# Minibinder substitutions against glucosamine 6-phosphate N-acetyltransferase

The target was a eumetazoan glucosamine 6-phosphate N-acetyltransferase.

Target sequence: MSPACGMLLDETPLFEPALLQELDWSSKTVSFSPPISPSQPGEGLVLRPLCTADFNRGFYKVLSQLTTVGDVTPEQFIKKFEHMKKTGDYYVIVVEDTNLGQIVATATLITEHKFIHSCAKRGRVEEVVVSDVCRGKQLGKLLVSTLTLLSKKLDCYKITLECAPKNVAFYTKFSYSASDETYMQCRFFD

Starting binder: MRRPRDIARFPADNPDFRLYRRVRAEIYEMYRRMSRNGGRFSEADYAVYQELLRRASELRRRLQLQ

Computed backbone of the complex, before any changes:
């Protein structure tokens, strides 16, 4: 057997799973029907941190529903994963369907270090994607709620995201409010 | 040669693959135990979790999934 020329695809989590288990759900206003939670996200589903083996479980297939992902090799993925793990400000969570062995949803929390607010942190939710085959299972609500509470646990002074106007009412249920600031961008690629 | 996809290459009755799936299920049970205990584990429980990760990695090597 060749010892392989690169890094490994394995089950090692991007961040400590205990962070997802210590969240304070007592003050949330979001309800689930039927009831679900991070520890019981639905029949046959597991919510957990990303691991490198997820490259072979359709992680990029789910992301491609959101935007262009490009042709990513396992080596590129592992290198980015290790960078994120070493940096420690990236919290990528996934939902796996254990019957299919496939990722069916993902979301990312990024923490941003600031000098304002007494050198505080800010959270930002990015790349919320639920596979088309798992729509209607409340996974978007679950992922956003989980990352919102995680941001609070990490002592972020606020958490932000961007959304289409049609989704504002949805996020209001998570104590988000629309800001009067305009989102501005300068694209270098189409 | 590209690495094979995890699940598409193994029949459900492959003994090493069945063991691998069981080890992964045990890891997920450890996550639920953390949830039931407010995220608090004894050192012994955390050692069990770390051993499960090691076993999963070894099984991935035996299955040529690494």
């Amino acid at each position: 057997m060749s010892p392989a020329c690169g890094m490994l695809l394995d089950e090692t989590p991007l961040f400590e799973p205990a962070l997802l288990q210590e969240l304070d759900w007592s003050s949330k206003t979001v309800s689930f029907s039927p009831p679900i939670s991070p520890s019981q996200p639905g029949e046959g589903l597991v919510l957990r941190p990303l691991c490198t083996a997820d490259f072979n479980r359709g992680f990029y297939k789910v992301l491609s529903q959101l935007t262009t992902v490009g042709d990513v090799t396992p080596e590129q993925f592992i290198k980015k994963f290790e960078h994120m793990k070493k940096t420690g400000d990236y919290y990528v969570i996934v939902v796996e369907d254990t019957n299919l062995g496939q990722i069916v949803a993902t979301a990312t929390l990024i923490t941003e270090h600031k000098f304002i607010h007494s050198c505080a942190k800010r959270g930002r939710v990015e790349e919320v994607v639920v596979s088309d085959v798992c729509r209607g299972k409340q996974l978007g609500k679950l992922l956003v709620s989980t990352l919102t509470l995680l941001s609070k646990k990490l002592d972020c002074y606020k958490i932000t995201l961007e959304c289409a106007p049609k989704n504002v009412a949805f996020y209001t249920k998570f104590s988000y409010s629309a800001s009067d600031e305009t989102y501005m961008q300068c694209r270098f690629f189409d | 040669m590209r690495r094979p996809r995890d699940i598409a290459r193994f029949p459900a009755d492959n003994p090493d693959f069945r063991l691998y799936r069981r080890v992964r299920a045990e890891i997920y049970e450890m996550y639920r135990r953390m949830s039931r205990n407010g995220g608090r584990f004894s050192e012994a429980d955390y050692a069990v979790y770390q051993e499960l990760l090691r076993r999963a990695s070894e099984l991935r090597r035996r299955l040529q999934l690494q």

All structures and binding effects described here were predicted by computation, and none was measured.

## Helix 2 and the target's N-terminal loop

Trial 1 introduced D6->N, R32->Q and S57->N into the starting binder, and the modelled interface improved. Binder S57 had only grazed target D10. The longer asparagine rested against it and hydrogen-bonded to target T12 and the E11 backbone. N6 gave up a salt bridge with target R57, while position 32 stayed marginal. The new hydrogen bonds were a plausible source of the gain, though N57 was not tested alone. This design became the reference.

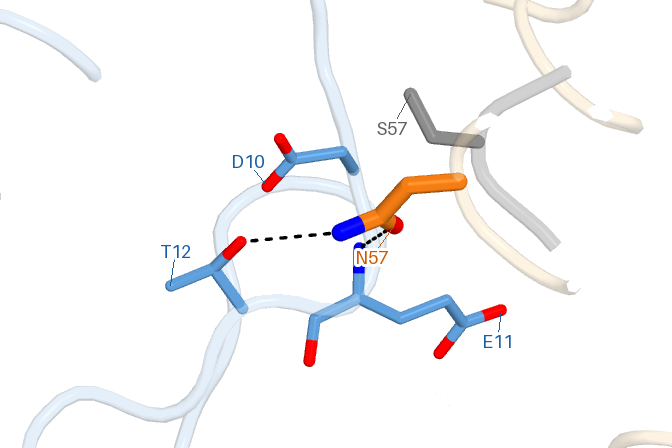
Binder S57->N beside target D10, E11 and T12, with the old side chain gray, the new one orange and target residues blue. Only one of the repeated predictions is pictured each time, with dashes for its possible hydrogen bonds; some don't hold up in repeat predictions, and the text doesn't count them.

## The contact faces of the helices

Trial 2 combined Y28->S, M34->W and L53->H, which was predicted to be severely damaging. The binder could no longer be placed reliably, so only the former contacts offered clues. In helix 1, Y28 had covered target V46, R48 and T98, and M34 had met target A18 and Q21. In helix 2, L53 had lain against target E11 and P13. Removing the ring, adding bulk or making the leucine site polar could each have contributed.

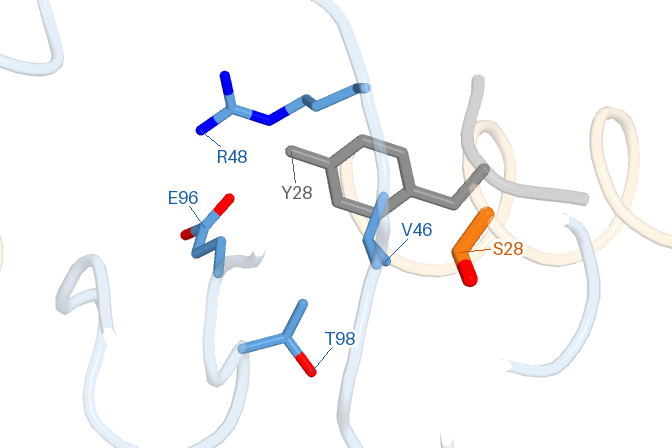
Binder Y28->S with target V46, R48, E96 and T98.

In trial 3, M34->S and G39->R were predicted to be tolerated, and the reference was kept. Serine largely surrendered the methionine's contacts with target A18 and Q21, and binder R39 only skimmed Q21. Binder F41 now leaned on Q21, perhaps compensating. A long hydrophobic side chain seemed unnecessary at position 34.

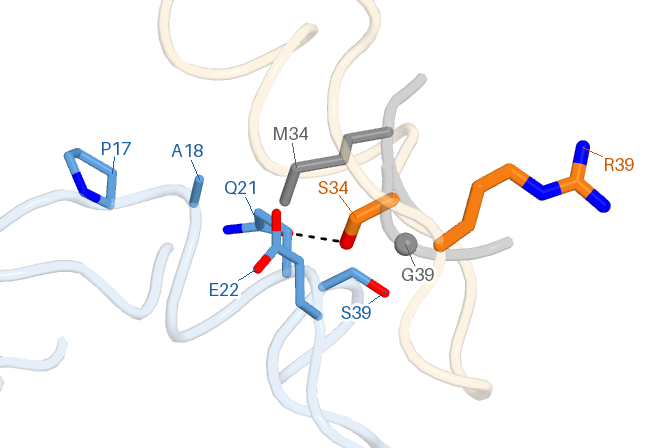
Binder M34->S and G39->R near target P17, A18, Q21, E22 and S39.

With R24->K, Y31->V and L53->Y in trial 4, the modelled interface deteriorated sharply, leaving no dependable placement. Binder R24 had formed salt bridges with target E11 and E96, and lysine keeps the charge but lacks the broad guanidinium group suited to bridging them. Valine also removed the ring that lay on target P17, while tyrosine enlarged position 53. Their effects could not be separated.

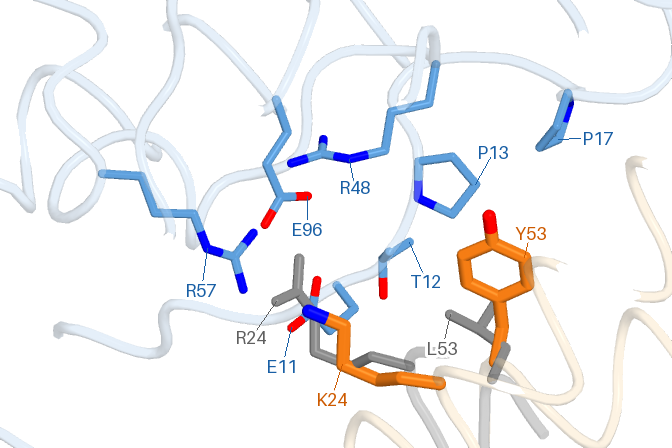
Binder R24->K and L53->Y among target E11, T12, P13, P17, R48, R57 and E96.

Trial 5 paired A56->T with N57->Y and was predicted to be highly damaging, with the binding geometry left uncertain. Binder A56 had sat at the edge of target E11, next to N57 and its hydrogen bonds. A bulky ring would probably struggle to reproduce that short amide's fit, and branched threonine is less favorable in a helix than alanine.

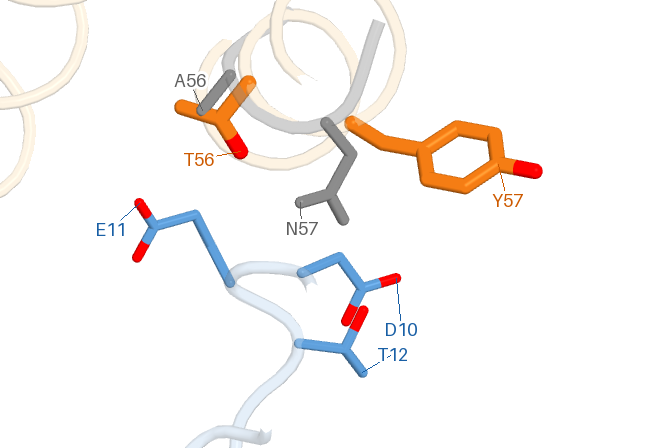
Binder N57->Y and A56->T, laid onto the earlier design's pose, beside target D10, E11 and T12.

The modelled interface also deteriorated greatly in trial 6, which brought S35->V, F41->H and R61->I. No trustworthy arrangement emerged. Binder S35 had hydrogen-bonded to target S39, R61 had rested on target L8, and F41 had no persistent partner. These modest contacts did not readily explain so large a loss.

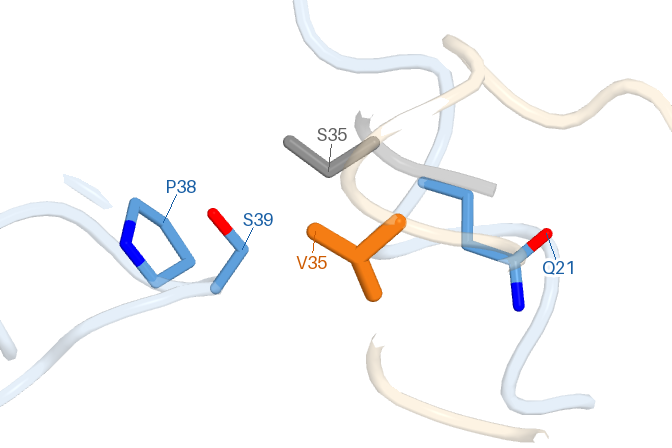
Binder S35->V near target Q21, P38 and S39.

## Aromatic side chains and the interface rim

Trial 7 made Y20->F, M34->N and S35->V, a combination predicted to be tolerated. Binder F20 stayed against target E11 but lost the tyrosine's hydrogen bonds to target E11 and R57. N34 scarcely reached target Q21, whereas V35 nestled against Q21 and S39. The binder shifted, and its R60 gained a salt bridge with E11, possibly offsetting the losses. Valine at 35 was therefore unlikely to explain trial 6 alone. The reference stood.

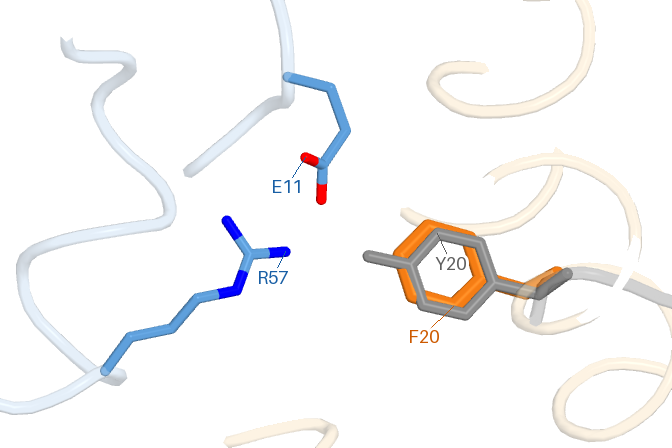
Binder Y20->F with target E11 and R57.

Y28->F and M34->V, in trial 8, were predicted to be advantageous and were carried into a new reference. The phenylalanine kept contact with target V46 and T98, although it no longer engaged R48 or E96. V34 had no lasting target contact, but binder Y31 and F41 now met target Q21, and F41 also reached A18. The smaller residue may have let these rings settle closer, though neither substitution could be credited separately.

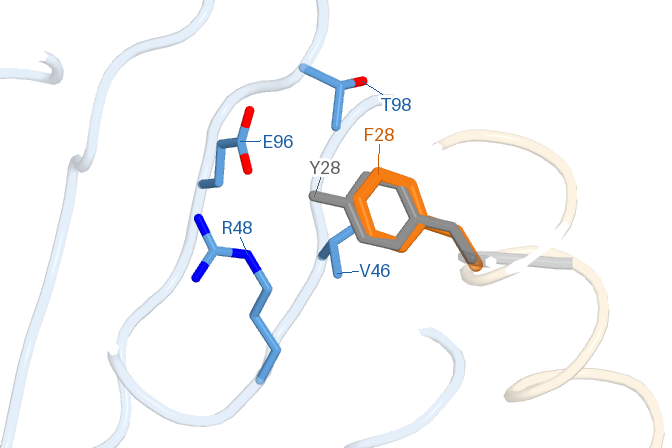
Binder Y28->F with target V46, R48, E96 and T98.

Trial 9 applied F28->Y and Y49->H, and the modelled interface was essentially unchanged. Binder Y28 recovered contact with target R48 and a hydrogen bond to E96, while H49 lay against target P17 as the tyrosine had. This suggested that the ring at 28 mattered more than its hydroxyl. Neither substitution was kept.

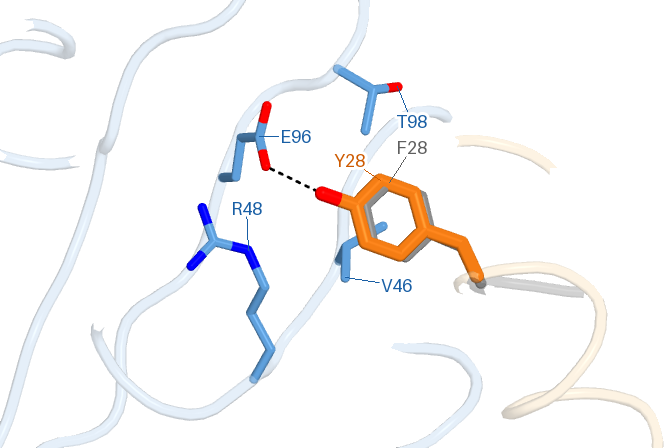
Binder F28->Y beside target V46, R48, E96 and T98.

For trial 10, F41->I and Q66->L were predicted to be tolerated but were not retained. Binder I41 lost the phenylalanine's contacts with target A18, Q21 and E22, while binder V34 and S35 took up contact with Q21. This rim could apparently be covered in several ways. Binder L66 preserved a hydrogen bond to target N56, as expected for a bond made through the backbone.

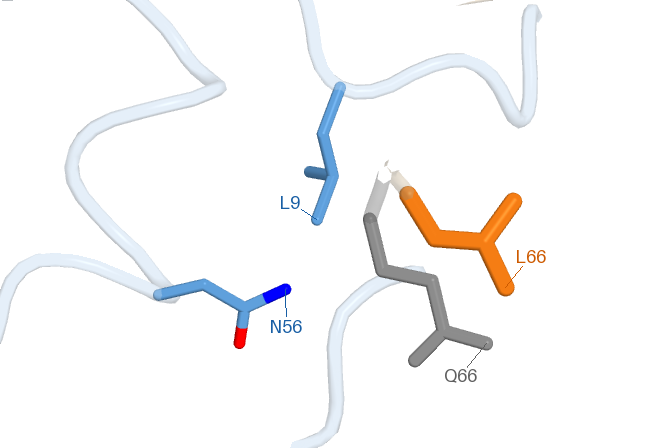
Binder Q66->L near target L9 and N56.

## Around target E11

Trial 11 brought together R24->E, S35->D and L53->V, and the modelled interface deteriorated severely. The binder's position became indeterminate. Glutamate at 24 would face target E11 and E96, probably replacing attraction with repulsion despite the nearby target R48 and R57. Valine also shortened the side chain that had spanned target E11 to P13, and aspartate put a charge beside target S39.

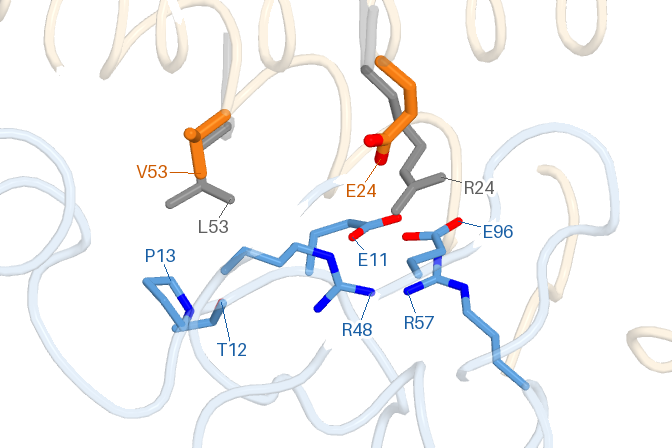
Binder R24->E and L53->V, laid onto the earlier design's pose, with target E11, T12, P13, R48, R57 and E96.

In trial 12, R24->P, F28->M and Y46->L were predicted to be very damaging, and no credible complex resulted. Proline could not form the arginine's salt bridges and would be expected to distort helix 1. Methionine removed the ring over target V46 and T98, and leucine could not supply binder Y46's hydrogen bond to target E16. Any of these might have been responsible.

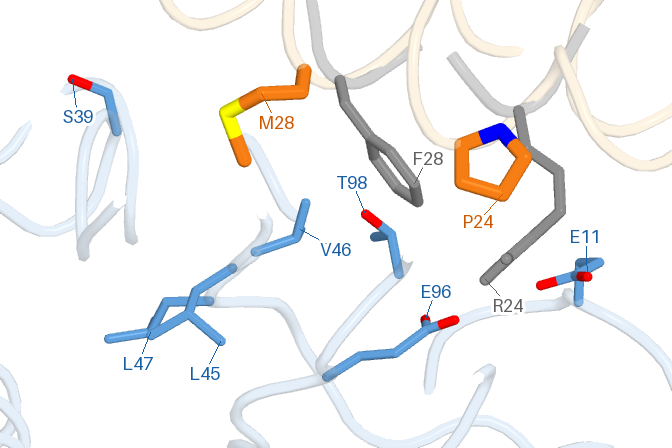
Binder R24->P and F28->M, laid onto the earlier design's pose, near target E11, S39, V46, E96 and T98.

Q32->E, R36->F and L53->A followed in trial 13, where the modelled interface deteriorated heavily and its geometry was unresolved. Binder Q32 had merely brushed target S39 and Q40, and R36 had no regular partner. Losing L53's cover over target E11, T12 and P13 was thus the likeliest cause, although the added charge or a possibly exposed ring could have mattered.

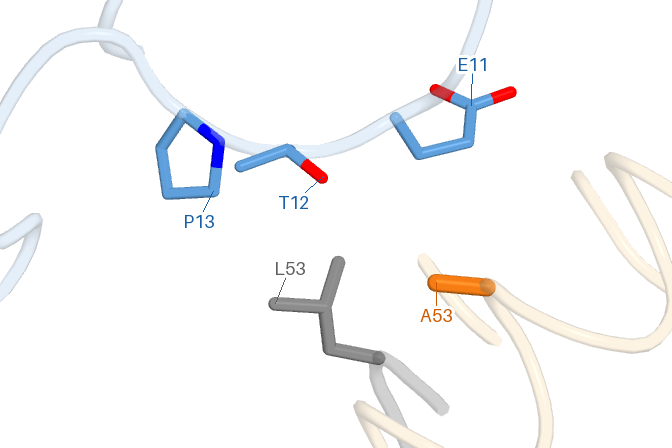
Binder L53->A beside target E11, T12 and P13.

Trial 14 tested Y20->N, Q32->N and L53->F, with a strongly damaging predicted effect and no reliable docking. Asparagine at 20 was probably too short for the tyrosine's hydrogen bonds to target E11 and R57, and lacked the ring retained in trial 7. Position 32 was peripheral. Phenylalanine kept 53 hydrophobic, so if it contributed, shape mattered there as well.

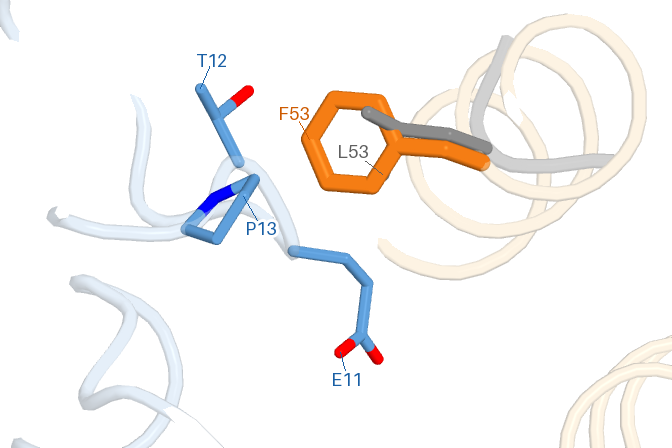
Binder L53->F, laid onto the earlier design's pose, with target E11, T12 and P13.

## The binder's N-terminal loop and helix 2

With R5->E, S35->A and R60->L in trial 15, the modelled interface improved. Binder E5 formed a salt bridge with target K61, where the arginine had lacked a steady partner. L60 remained against target D10, giving up a hydrogen bond to the L9 backbone but removing a positive charge near target R57. A35 lost the serine's hydrogen bond to target S39. Binder I7 and Q64 gained contact with target Q102 and L8, respectively. Better charge matching plausibly helped, and all three substitutions entered the reference.

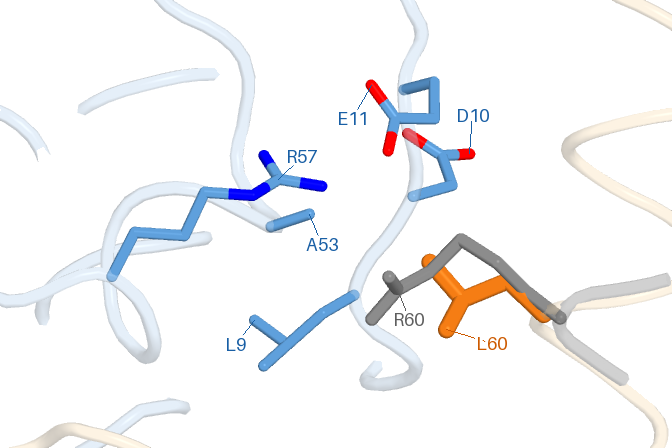
Binder R60->L among target L9, D10, E11, A53 and R57.

Trial 16, with R61->Q and Q64->L, was predicted to be tolerated, leaving the reference in place. Binder Q61 still lay against target L8, so that contact apparently needed no charge. L64 lost the glutamine's hydrogen bond to the target L9 backbone and most of its contact with L8 and L9. New contacts from binder V34 and A35 around target Q21 may have compensated.

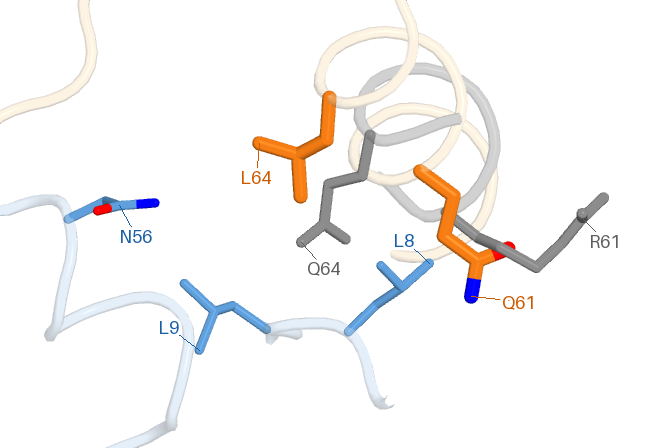
Binder Q64->L and R61->Q near target L8, L9 and N56.

In trial 17, R9->Y, G39->E and L65->T were predicted to be damaging, though less drastically than the earlier losses. Binder T65 scarcely reached target L8, which the leucine had covered, and binder Q64 lost its close fit against target L9. E39 put a negative charge near target E22, while position 9 remained without a stable partner. Reduced hydrophobic contact and charge repulsion were both possible causes, and the set was discarded.

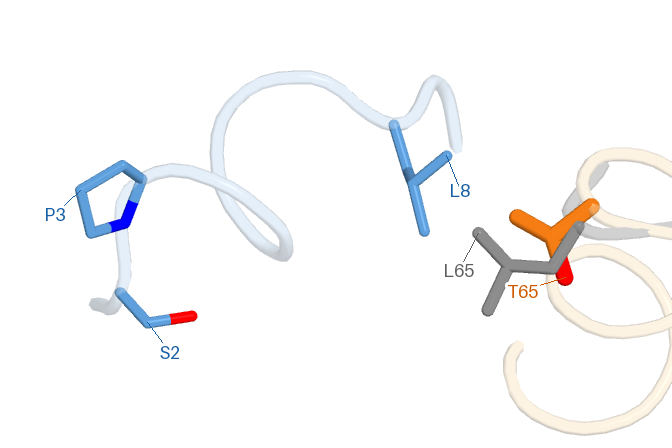
Binder L65->T with target S2, P3 and L8.

Trial 18 combined L53->K with N57->D, and the modelled interface deteriorated markedly, with no convincing placement. Aspartate lacks the amide donor of binder N57 and would bring negative charge against target D10 and E11. Lysine might have complemented E11, but it replaced a compact hydrophobic contact with a flexible, charged one. The reference was retained.

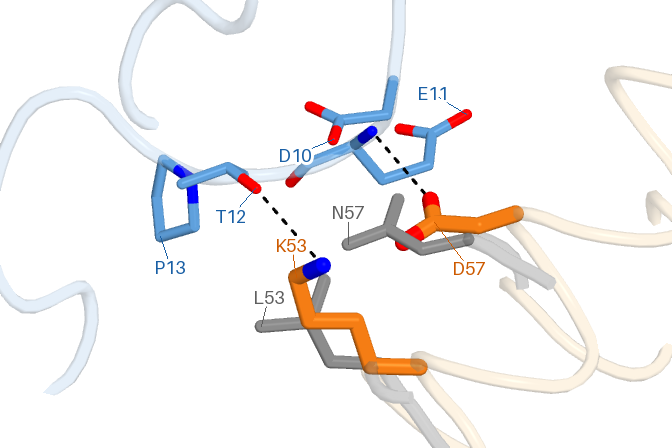
Binder N57->D and L53->K beside target D10, E11, T12 and P13.

## The whole interface

The best design was the reference from trial 15, whose confidently modelled interface was far better than that of the starting binder. It carried R5->E, D6->N, Y28->F, R32->Q, M34->V, S35->A, S57->N and R60->L.

Final binder: MRRPENIARFPADNPDFRLYRRVRAEIFEMYQRVARNGGRFSEADYAVYQELLRRANELLRRLQLQ

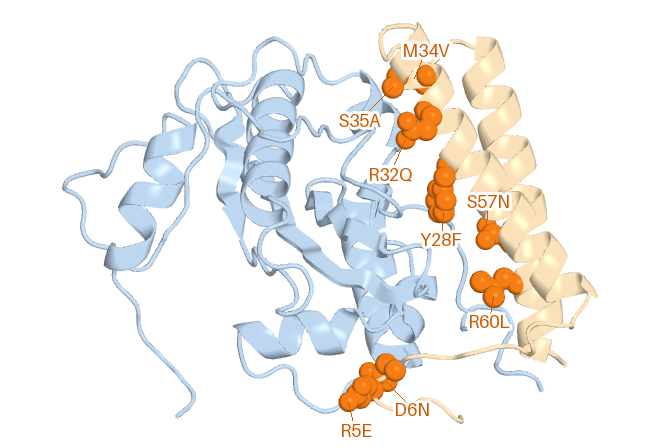
The whole final complex, with the target pale blue, the binder pale orange and side chains that differ from the start as orange spheres.

The predictions favored a binder built around target E11 and its loop. Binder R24 bridged E11 and E96, L53 covered E11, and N57 hydrogen-bonded to the E11 backbone and T12. Every variant that replaced one of these residues fared far worse in the models, although each also carried other substitutions. Aromatic rings suited binder positions 20, against target E11, and 28, over target V46 and T98, with the hydroxyl apparently optional at both. Binder Y31 and Y46 added contacts with target P17 and E16, respectively.

Toward the edges, the predictions favored an acidic binder residue 5 near target K61, an uncharged residue 60 near target R57, and leucine at 65 against target L8. Binder positions 34 and 35 accepted several small or medium side chains. The changes to avoid, on this modelled evidence, were acidic residues at binder 24 or 57, bulk at 57, loss of the rings at 20 or 28, and departures from leucine at 53.